User: The target is a pyridoxamine 5'-phosphate oxidase N-terminal domain-containing protein from Chloroflexota.

Its sequence: MGYLSKAQANRLLGEPIISFLTTINSDGSPHTSPVWHLLNEDNSHIWVATSKTTVKARNLRMDQRVSLVSAADRFPQPWVQVNGAACIKEPMDIDDIVSRLAYHYLGSEQAPIYIREILGNIEFVLVDINPKKILAFDGEE

The starting minibinder, 91 residues long: DETPETDEALDAALSKAYDAAAKKGLKTEEDRTAFIKRVSKIAIRHQIYKSKKAGASPGELEALKSFLKGVEEAGAKNLQKVVALFFQLFD

Structure prediction before any mutation:
């Protein structure tokens, strides 16, 4: 049995790996897209930043249910699945959150380049995910 | 390289790129990276066209155009992350 503890699942969620976020379209069908995510400061919520006009942002204003899957791109391949509910928020510090995402995923050399081009040019919203159920598997790390 | 102006033109351009890759083969990391860059830029150009026609701000169009440069300049390690950010922000 390769199931991870909550602490091990949070460690995987703290890695800068591409995740896949599923939201519910108005017709009930799924919409899945790749995203960058962060854990909030106490690891209780998962944060995704996106523009106001995306399909995922529109969907979440209508139906808060989400699923997020993250899998490491290494062998053995541990993965985590999160089911929960998400709220769209417009926090005052959204630019800081976007910067943290860029540094987390791209590192110190590349992140400033993308931050300069994105901040001020895109109206961001925060997808604030409250996990309700977490399933994780260690891939025999 | 052409900018697809309809969803049908996008599908045709992507199919052409996939057919070319199938004939050449994607044997090396360089081949796979070059292929991902080619198809990503086709998708980004299509999005720039759609956003411009929909009245996107000059700033939003510049952010989209910066992804063309970002995809071209990304190394293999970061390329997938840059492409994912594009879809995260515009899909």
């Amino acid at each position: 049995m390769g199931y991870l503890s909550k602490a091990q699942a949070n460690r995987l969620l703290g890695e800068p790996i591409i995740s896949f976020l599923t939201t519910i379209n108005s017709d009930g069908s799924p919409h899945t897209s790749p995203v960058w995510h962060l854990l909030n400061e106490d690891n209780s919520h998962i944060w995704v930043a996106t523009s106001k006009t995306t399909v995922k942002a529109r969907n979440l204003r209508m139906d808060q249910r989400v699923s997020l899957v993250s899998a490491a791109d290494r062998f053995p391949q541990p993965w985590v699945q999160v089911n929960g509910a998400a709220c769209i928020k417009e926090p005052m510090d959204i630019d800081d959150i976007v910067s943290r995402l860029a540094y987390h995923y791209l590192g110190s050399e590349q992140a400033p380049i993308y931050i300069r081009e994105i901040l001020g040019n895109i109206e961001f919203v925060l997808v604030d995910i409250n996990p309700k159920k977490i399933l994780a598997f260690d891939g025999e790390e | 390289d052409e900018t697809p102006e309809t969803d049908e033109a996008l599908d045709a351009a992507l199919s052409k790129a996939y057919d070319a890759a199938a004939k050449k083969g994607l044997k090396t990391e360089e081949d796979r990276t070059a292929f991902i860059k080619r198809v990503s830029k086709i998708a980004i150009r299509h999005q720039i066209y759609k956003s411009k026609k929909a009245g996107a701000s000059p700033g939003e169009l510049e952010a989209l155009k910066s992804f063309l440069k970002g995809v071209e300049e990304a190394g293999a390690k970061n390329l997938q992350k840059v492409v994912a950010l594009f879809f995260q922000l515009f899909d």

What is the site like?

Model: It spans target strands carrying Pro34, Trp36 and Phe124, helices carrying Tyr105, Tyr114 and Ile118, and the loop residues Ile18 and Ile122. The binder meets this largely nonpolar surface with helices 3 and 4. All structures and outcomes here are computed, and none is measured in a lab.

User: What does the substitution Ala84Leu do in the first round?

Model: It ranks about the same, so the start remains the parent sequence, the best design so far. In binder helix 4, Ala84 rests against target Ile18 and Pro34. Leucine keeps only Pro34, while contacts elsewhere shift without net benefit.

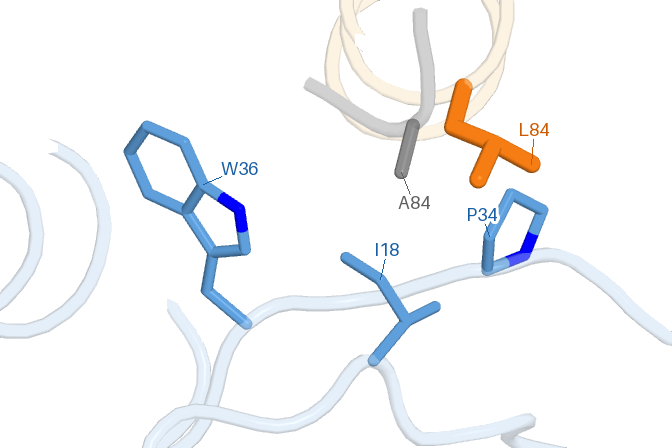
Ala84Leu, with the old side chain in gray, the new one in orange, and target Ile18, Pro34 and Trp36 in blue. These views use one predicted model apiece and draw its polar contacts as dashes; the text counts only contacts that most of the models share.

User: And Asp91Val?

Model: Again the rank hardly moves, and Asp91 stays. Valine at the binder's C-terminus gives up a hydrogen bond to target His31 but keeps the backbone-to-backbone bond with target Val55. The carboxylate therefore seems dispensable.

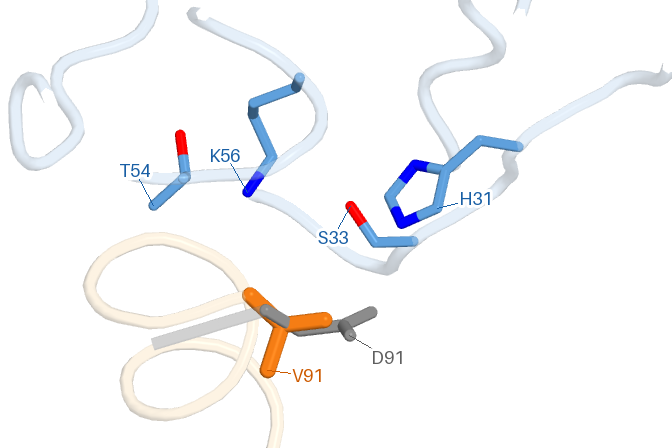
Asp91Val beside target His31, Ser33, Thr54 and Lys56.

User: What about Leu85Ile + Gln88Trp + Asp91His?

Model: That ranks worse and is dropped. In the parent sequence, Leu85 lies against target Trp36, and the Gln88 side chain hydrogen-bonds to the target backbone at Trp36 and Ala49. Losing that amide could be costly, but the variant cannot be placed reliably, so its contacts offer no explanation.

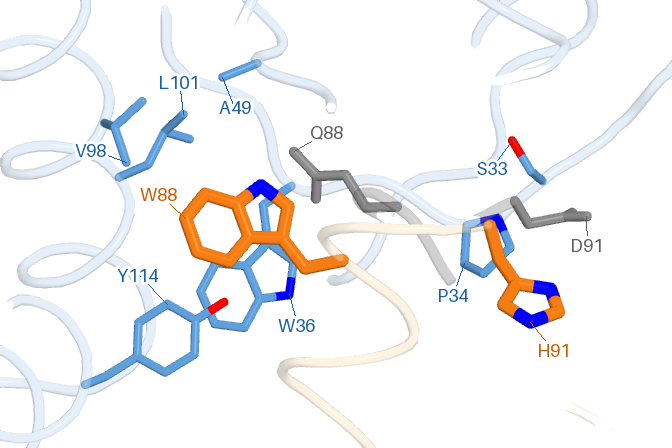
Gln88Trp + Asp91His, with target residues including Pro34, Trp36 and Ala49.

User: How does Glu62Lys + Gln80Leu + Phe87Trp fare?

Model: It is predicted to bind better and becomes the parent sequence. Binder Trp87 covers target Pro34 as phenylalanine does, and its backbone gains a hydrogen bond to target Lys56. Binder Lys62 grazes target Glu117, perhaps a helpful charge pairing, where glutamate has no lasting contact. Either residue at binder position 80 only brushes target Ile18. No single substitution can take the credit.

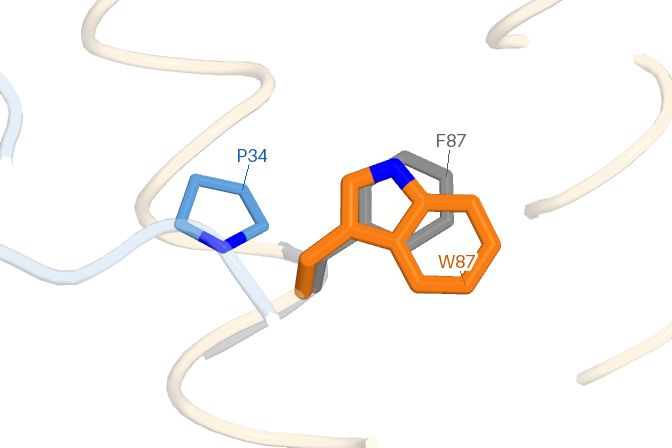
Phe87Trp next to target Pro34.

User: What happens with Trp87Leu?

Model: It ranks lower, so Trp87 is kept. Leucine preserves both the contact with target Pro34 and the backbone bond to target Lys56, so these contacts do not explain the drop. Aromatic rings often stack well on proline, which may be what leucine lacks.

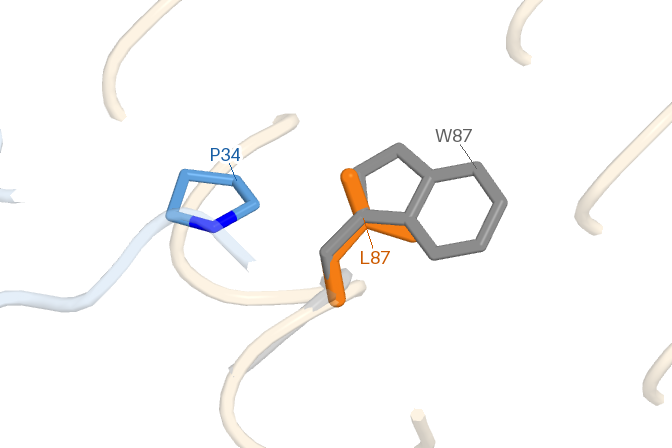
Trp87Leu next to target Pro34.

User: And Ala63Lys + Leu85Trp + Leu89Gln?

Model: This is a poorer predicted binder, and the parent sequence stands. Binder Lys63 adds a hydrogen bond to target Ser51, and Trp85 reaches target Phe124. However, Gln89 trades leucine's packing against target Ile118 and Phe124 for contact with Thr50 and a bond to the Ser51 backbone. The new polar contacts may not repay the lost nonpolar ones.

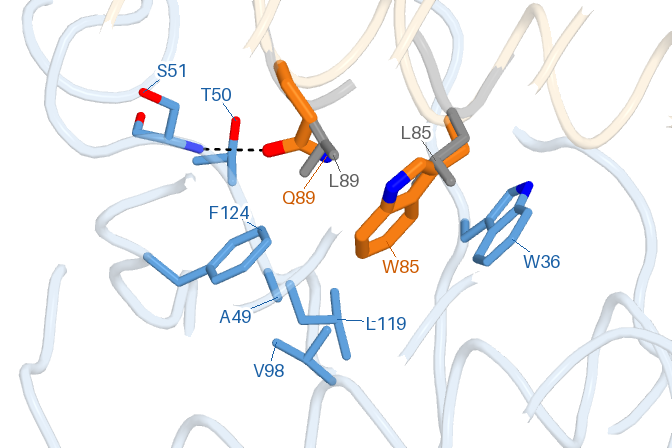
Leu85Trp + Leu89Gln among target residues including Trp36, Thr50, Ser51 and Phe124.

User: What does Val82Ile do?

Model: It ranks higher and is carried forward. Both side chains sit against target Tyr114 from binder helix 4, and isoleucine's extra carbon plausibly fills the space better. Binder Ala63, Ser66 and Phe67 also settle onto target Ile118, although binder Leu89 leaves it and contacts with target Ile122 are lost.

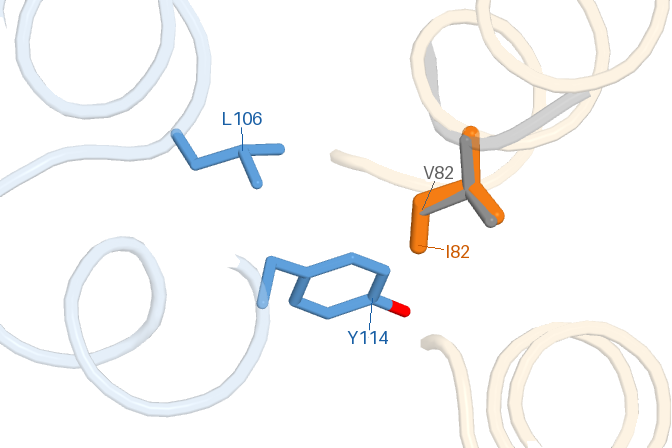
Val82Ile with target Leu106 and Tyr114.

User: How about Ser40Gly + Gly70Lys + Asp91Met?

Model: It ranks far worse and is discarded. Binder Lys70 leans on target Ile113 and Tyr114, where glycine only skims the tyrosine, while Met91 loses the bonds to target His31 and Val55. Binder position 40 has no lasting target contact, but glycine could destabilize helix 2. This round cannot separate those effects.

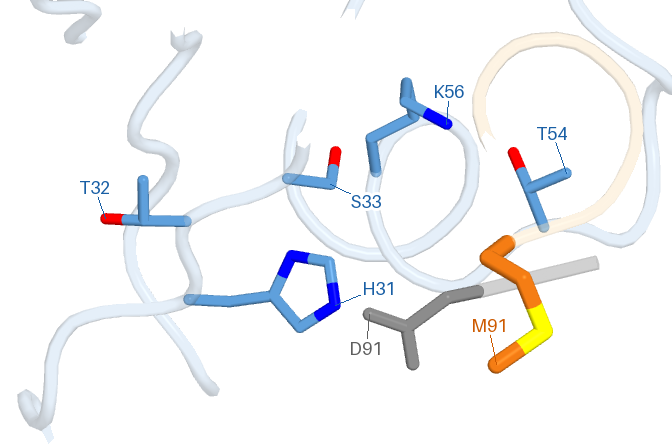
Asp91Met near target residues including His31, Thr54 and Lys56.

User: And Glu60Trp + Lys62Asn + Ser66Pro?

Model: The set is computed to be unfavorable and is not kept. Binder Trp60 reaches target Ser51, Asn62 remains marginal, and Pro66 keeps serine's contact with target Ile118. Proline lacks a backbone hydrogen-bond donor, so strain in binder helix 3 is one possible cause.

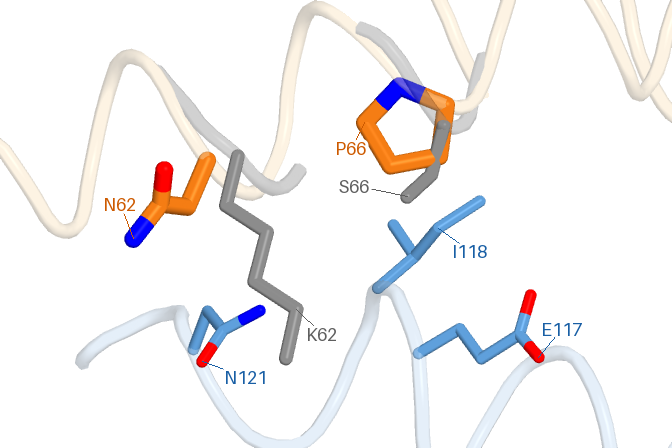
Lys62Asn + Ser66Pro with target Glu117, Ile118 and Asn121.

User: What comes of Trp87Phe?

Model: Predicted binding is essentially unchanged, and Trp87 stays. Both rings lie on target Pro34. Given the leucine result, an aromatic face seems to matter more than which ring supplies it, and the earlier gain that includes Phe87Trp may owe something to its companion substitutions.

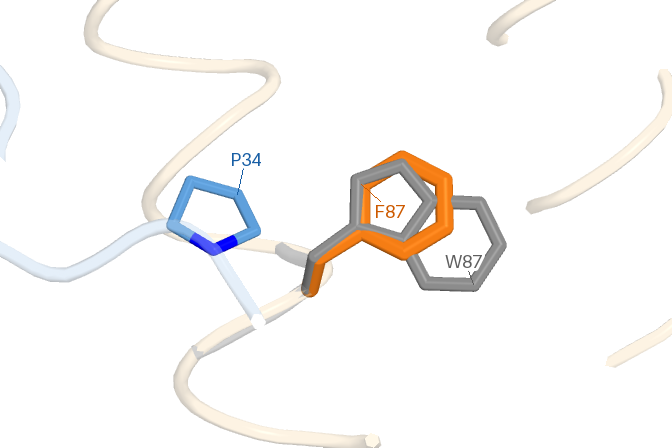
Trp87Phe beside target Pro34.

User: And Ala84Thr?

Model: It is predicted to bind worse, so alanine remains. Threonine keeps target Ile18 and Pro34 and adds Val35 and Trp36, so touching more is no guarantee of improvement. Since leucine is tolerated here in the starting design, polarity or branching next to the helix backbone is a likelier problem than size.

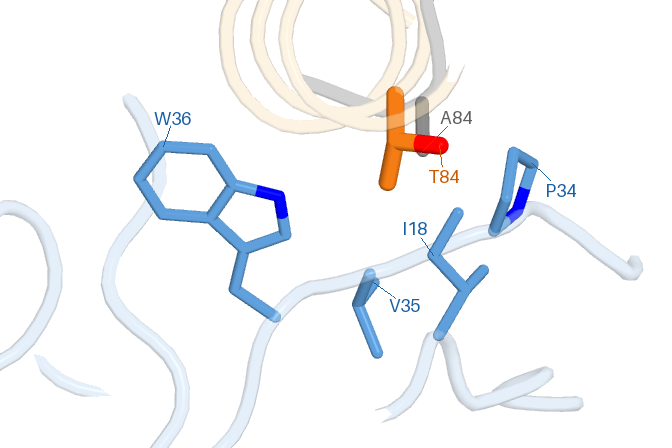
Ala84Thr with target Ile18, Pro34, Val35 and Trp36.

User: How does Glu60Val fare?

Model: It ranks better and joins the parent sequence. Either side chain in binder helix 3 only grazes target Asn121. Elsewhere, binder Leu89 gains target Thr50, and binder Lys81 stops packing against target Trp36. The contacts give no clear reason, though removing a negative charge from the interface edge might help.

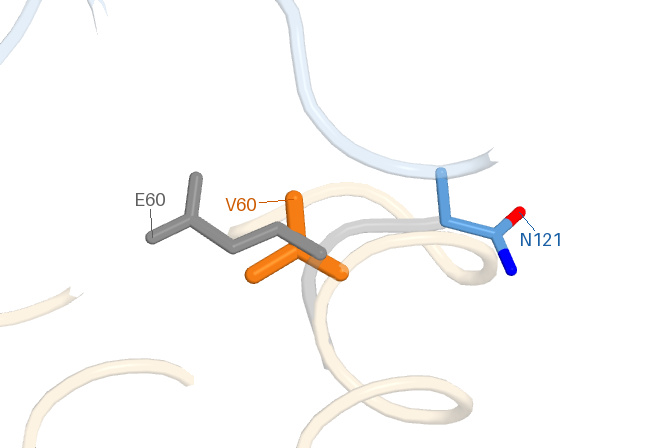
Glu60Val near target Asn121.

User: What about Gly59Tyr + Lys62Asn + Ala63Trp?

Model: That is a far poorer predicted binder, leaving the parent sequence unchanged. Binder Tyr59 meets target Asn121, Asn62 stays peripheral, and Trp63 adds contact with target Glu117 and a bond to the Tyr114 backbone. Meanwhile, binder Ser66 and Phe67 lose target Ile118, suggesting that the added bulk displaces helix 3.

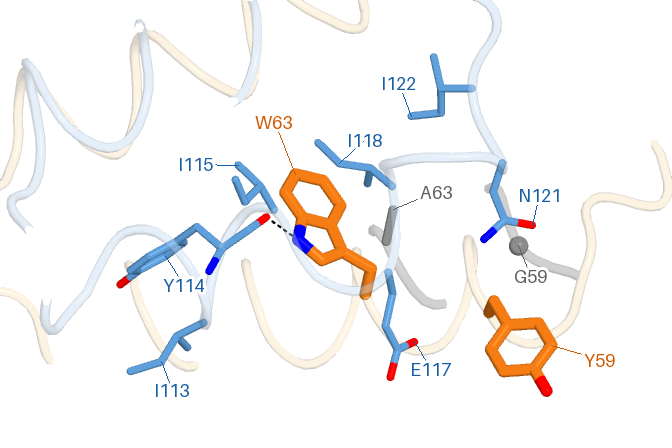
Gly59Tyr + Ala63Trp among target residues including Tyr114, Glu117, Ile118 and Asn121.

User: What does Ala63Ile do?

Model: It ranks far lower and is set aside. Alanine rests on target Ile118 alone, whereas isoleucine also meets Glu117, Asn121 and Ile122, and binder Ser66 loses target Glu117. The helices probably approach too closely here to suit a larger side chain.

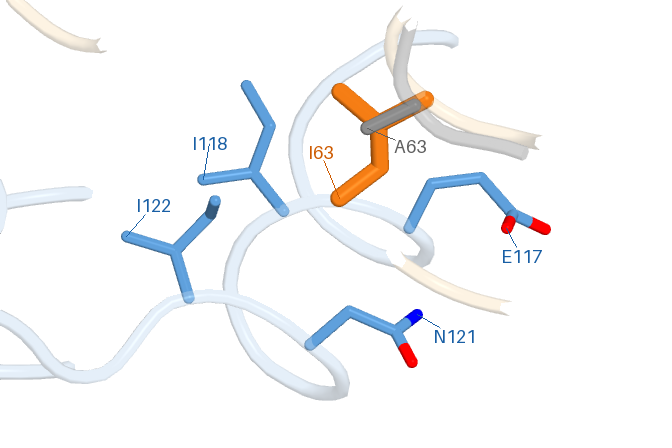
Ala63Ile with target Glu117, Ile118, Asn121 and Ile122.

User: And Asn78Ser + Lys81Arg + Asp91Met?

Model: It is predicted to bind far worse, and none of the three is kept. Binder Ser78 loses asparagine's faint contacts, Arg81 adds a bond to the backbone of target Pro16, and Met91 loses the bond to target His31. Binder Ala63, Ser66 and Phe67 all leave target Ile118. That loss may drive the drop, but it cannot be assigned to one substitution.

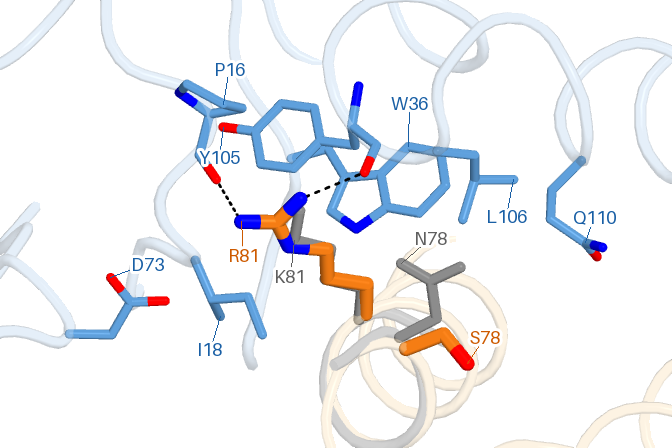
Asn78Ser + Lys81Arg with target residues including Pro16, Trp36 and Tyr105.

User: What happens with Ala63Arg?

Model: It is computed to be strongly unfavorable, so Ala63 stays. Arginine still touches target Ile118, but binder Ser66 loses target Glu117 and binder Leu89 loses target Thr50. A charged and a nonpolar replacement each fare badly alone, which points to size as the shared problem.

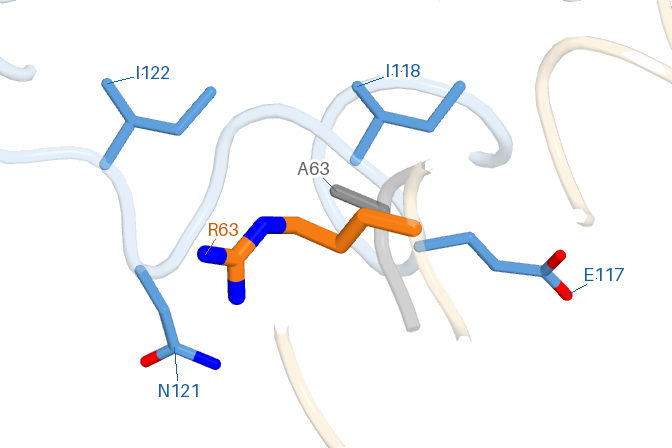
Ala63Arg with target Glu117, Ile118, Asn121 and Ile122.

User: Which design ranks best overall?

Model: The one carrying Glu60Val + Glu62Lys + Gln80Leu + Val82Ile + Phe87Trp. It ranks far higher than the start, and its interface is predicted with confidence.

Its sequence: DETPETDEALDAALSKAYDAAAKKGLKTEEDRTAFIKRVSKIAIRHQIYKSKKAGASPGVLKALKSFLKGVEEAGAKNLLKIVALFWQLFD

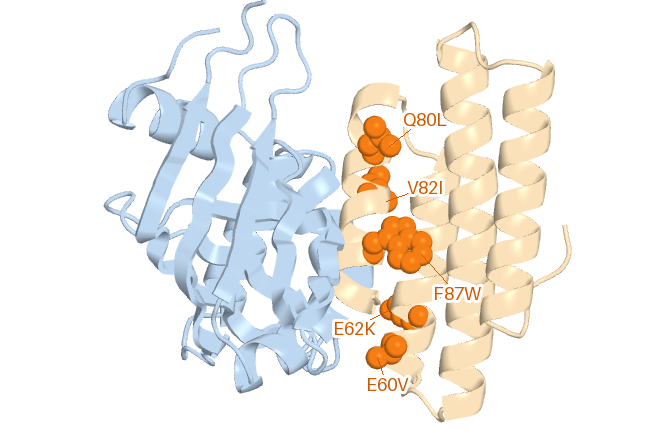
The whole final complex, with the target in pale blue, the binder in pale orange, and side chains that differ from the start as orange spheres.

User: What does this target want from a binder?

Model: The predictions favor a largely nonpolar face on binder helix 4. That means isoleucine at 82 against target Tyr114, alanine at 84 by target Ile18 and Pro34, and an aromatic ring at 87 over that proline. Binder Leu85 covers target Trp36 and Leu119, and binder Leu89 meets target Thr50 and Phe124, while binder Lys81 and Gln88 hydrogen-bond to the target backbone. Those four are varied only in combinations, so their individual needs are less certain.

On binder helix 3, the predictions favor a small alanine at 63, with Ser66 and Phe67 close against target Ile118, and valine over glutamate at 60. They disfavor bulk at binder position 63 most clearly, and also threonine at 84 and leucine at 87. Proline at 66 and methionine at 91 deserve caution, though the evidence comes only from combined substitutions.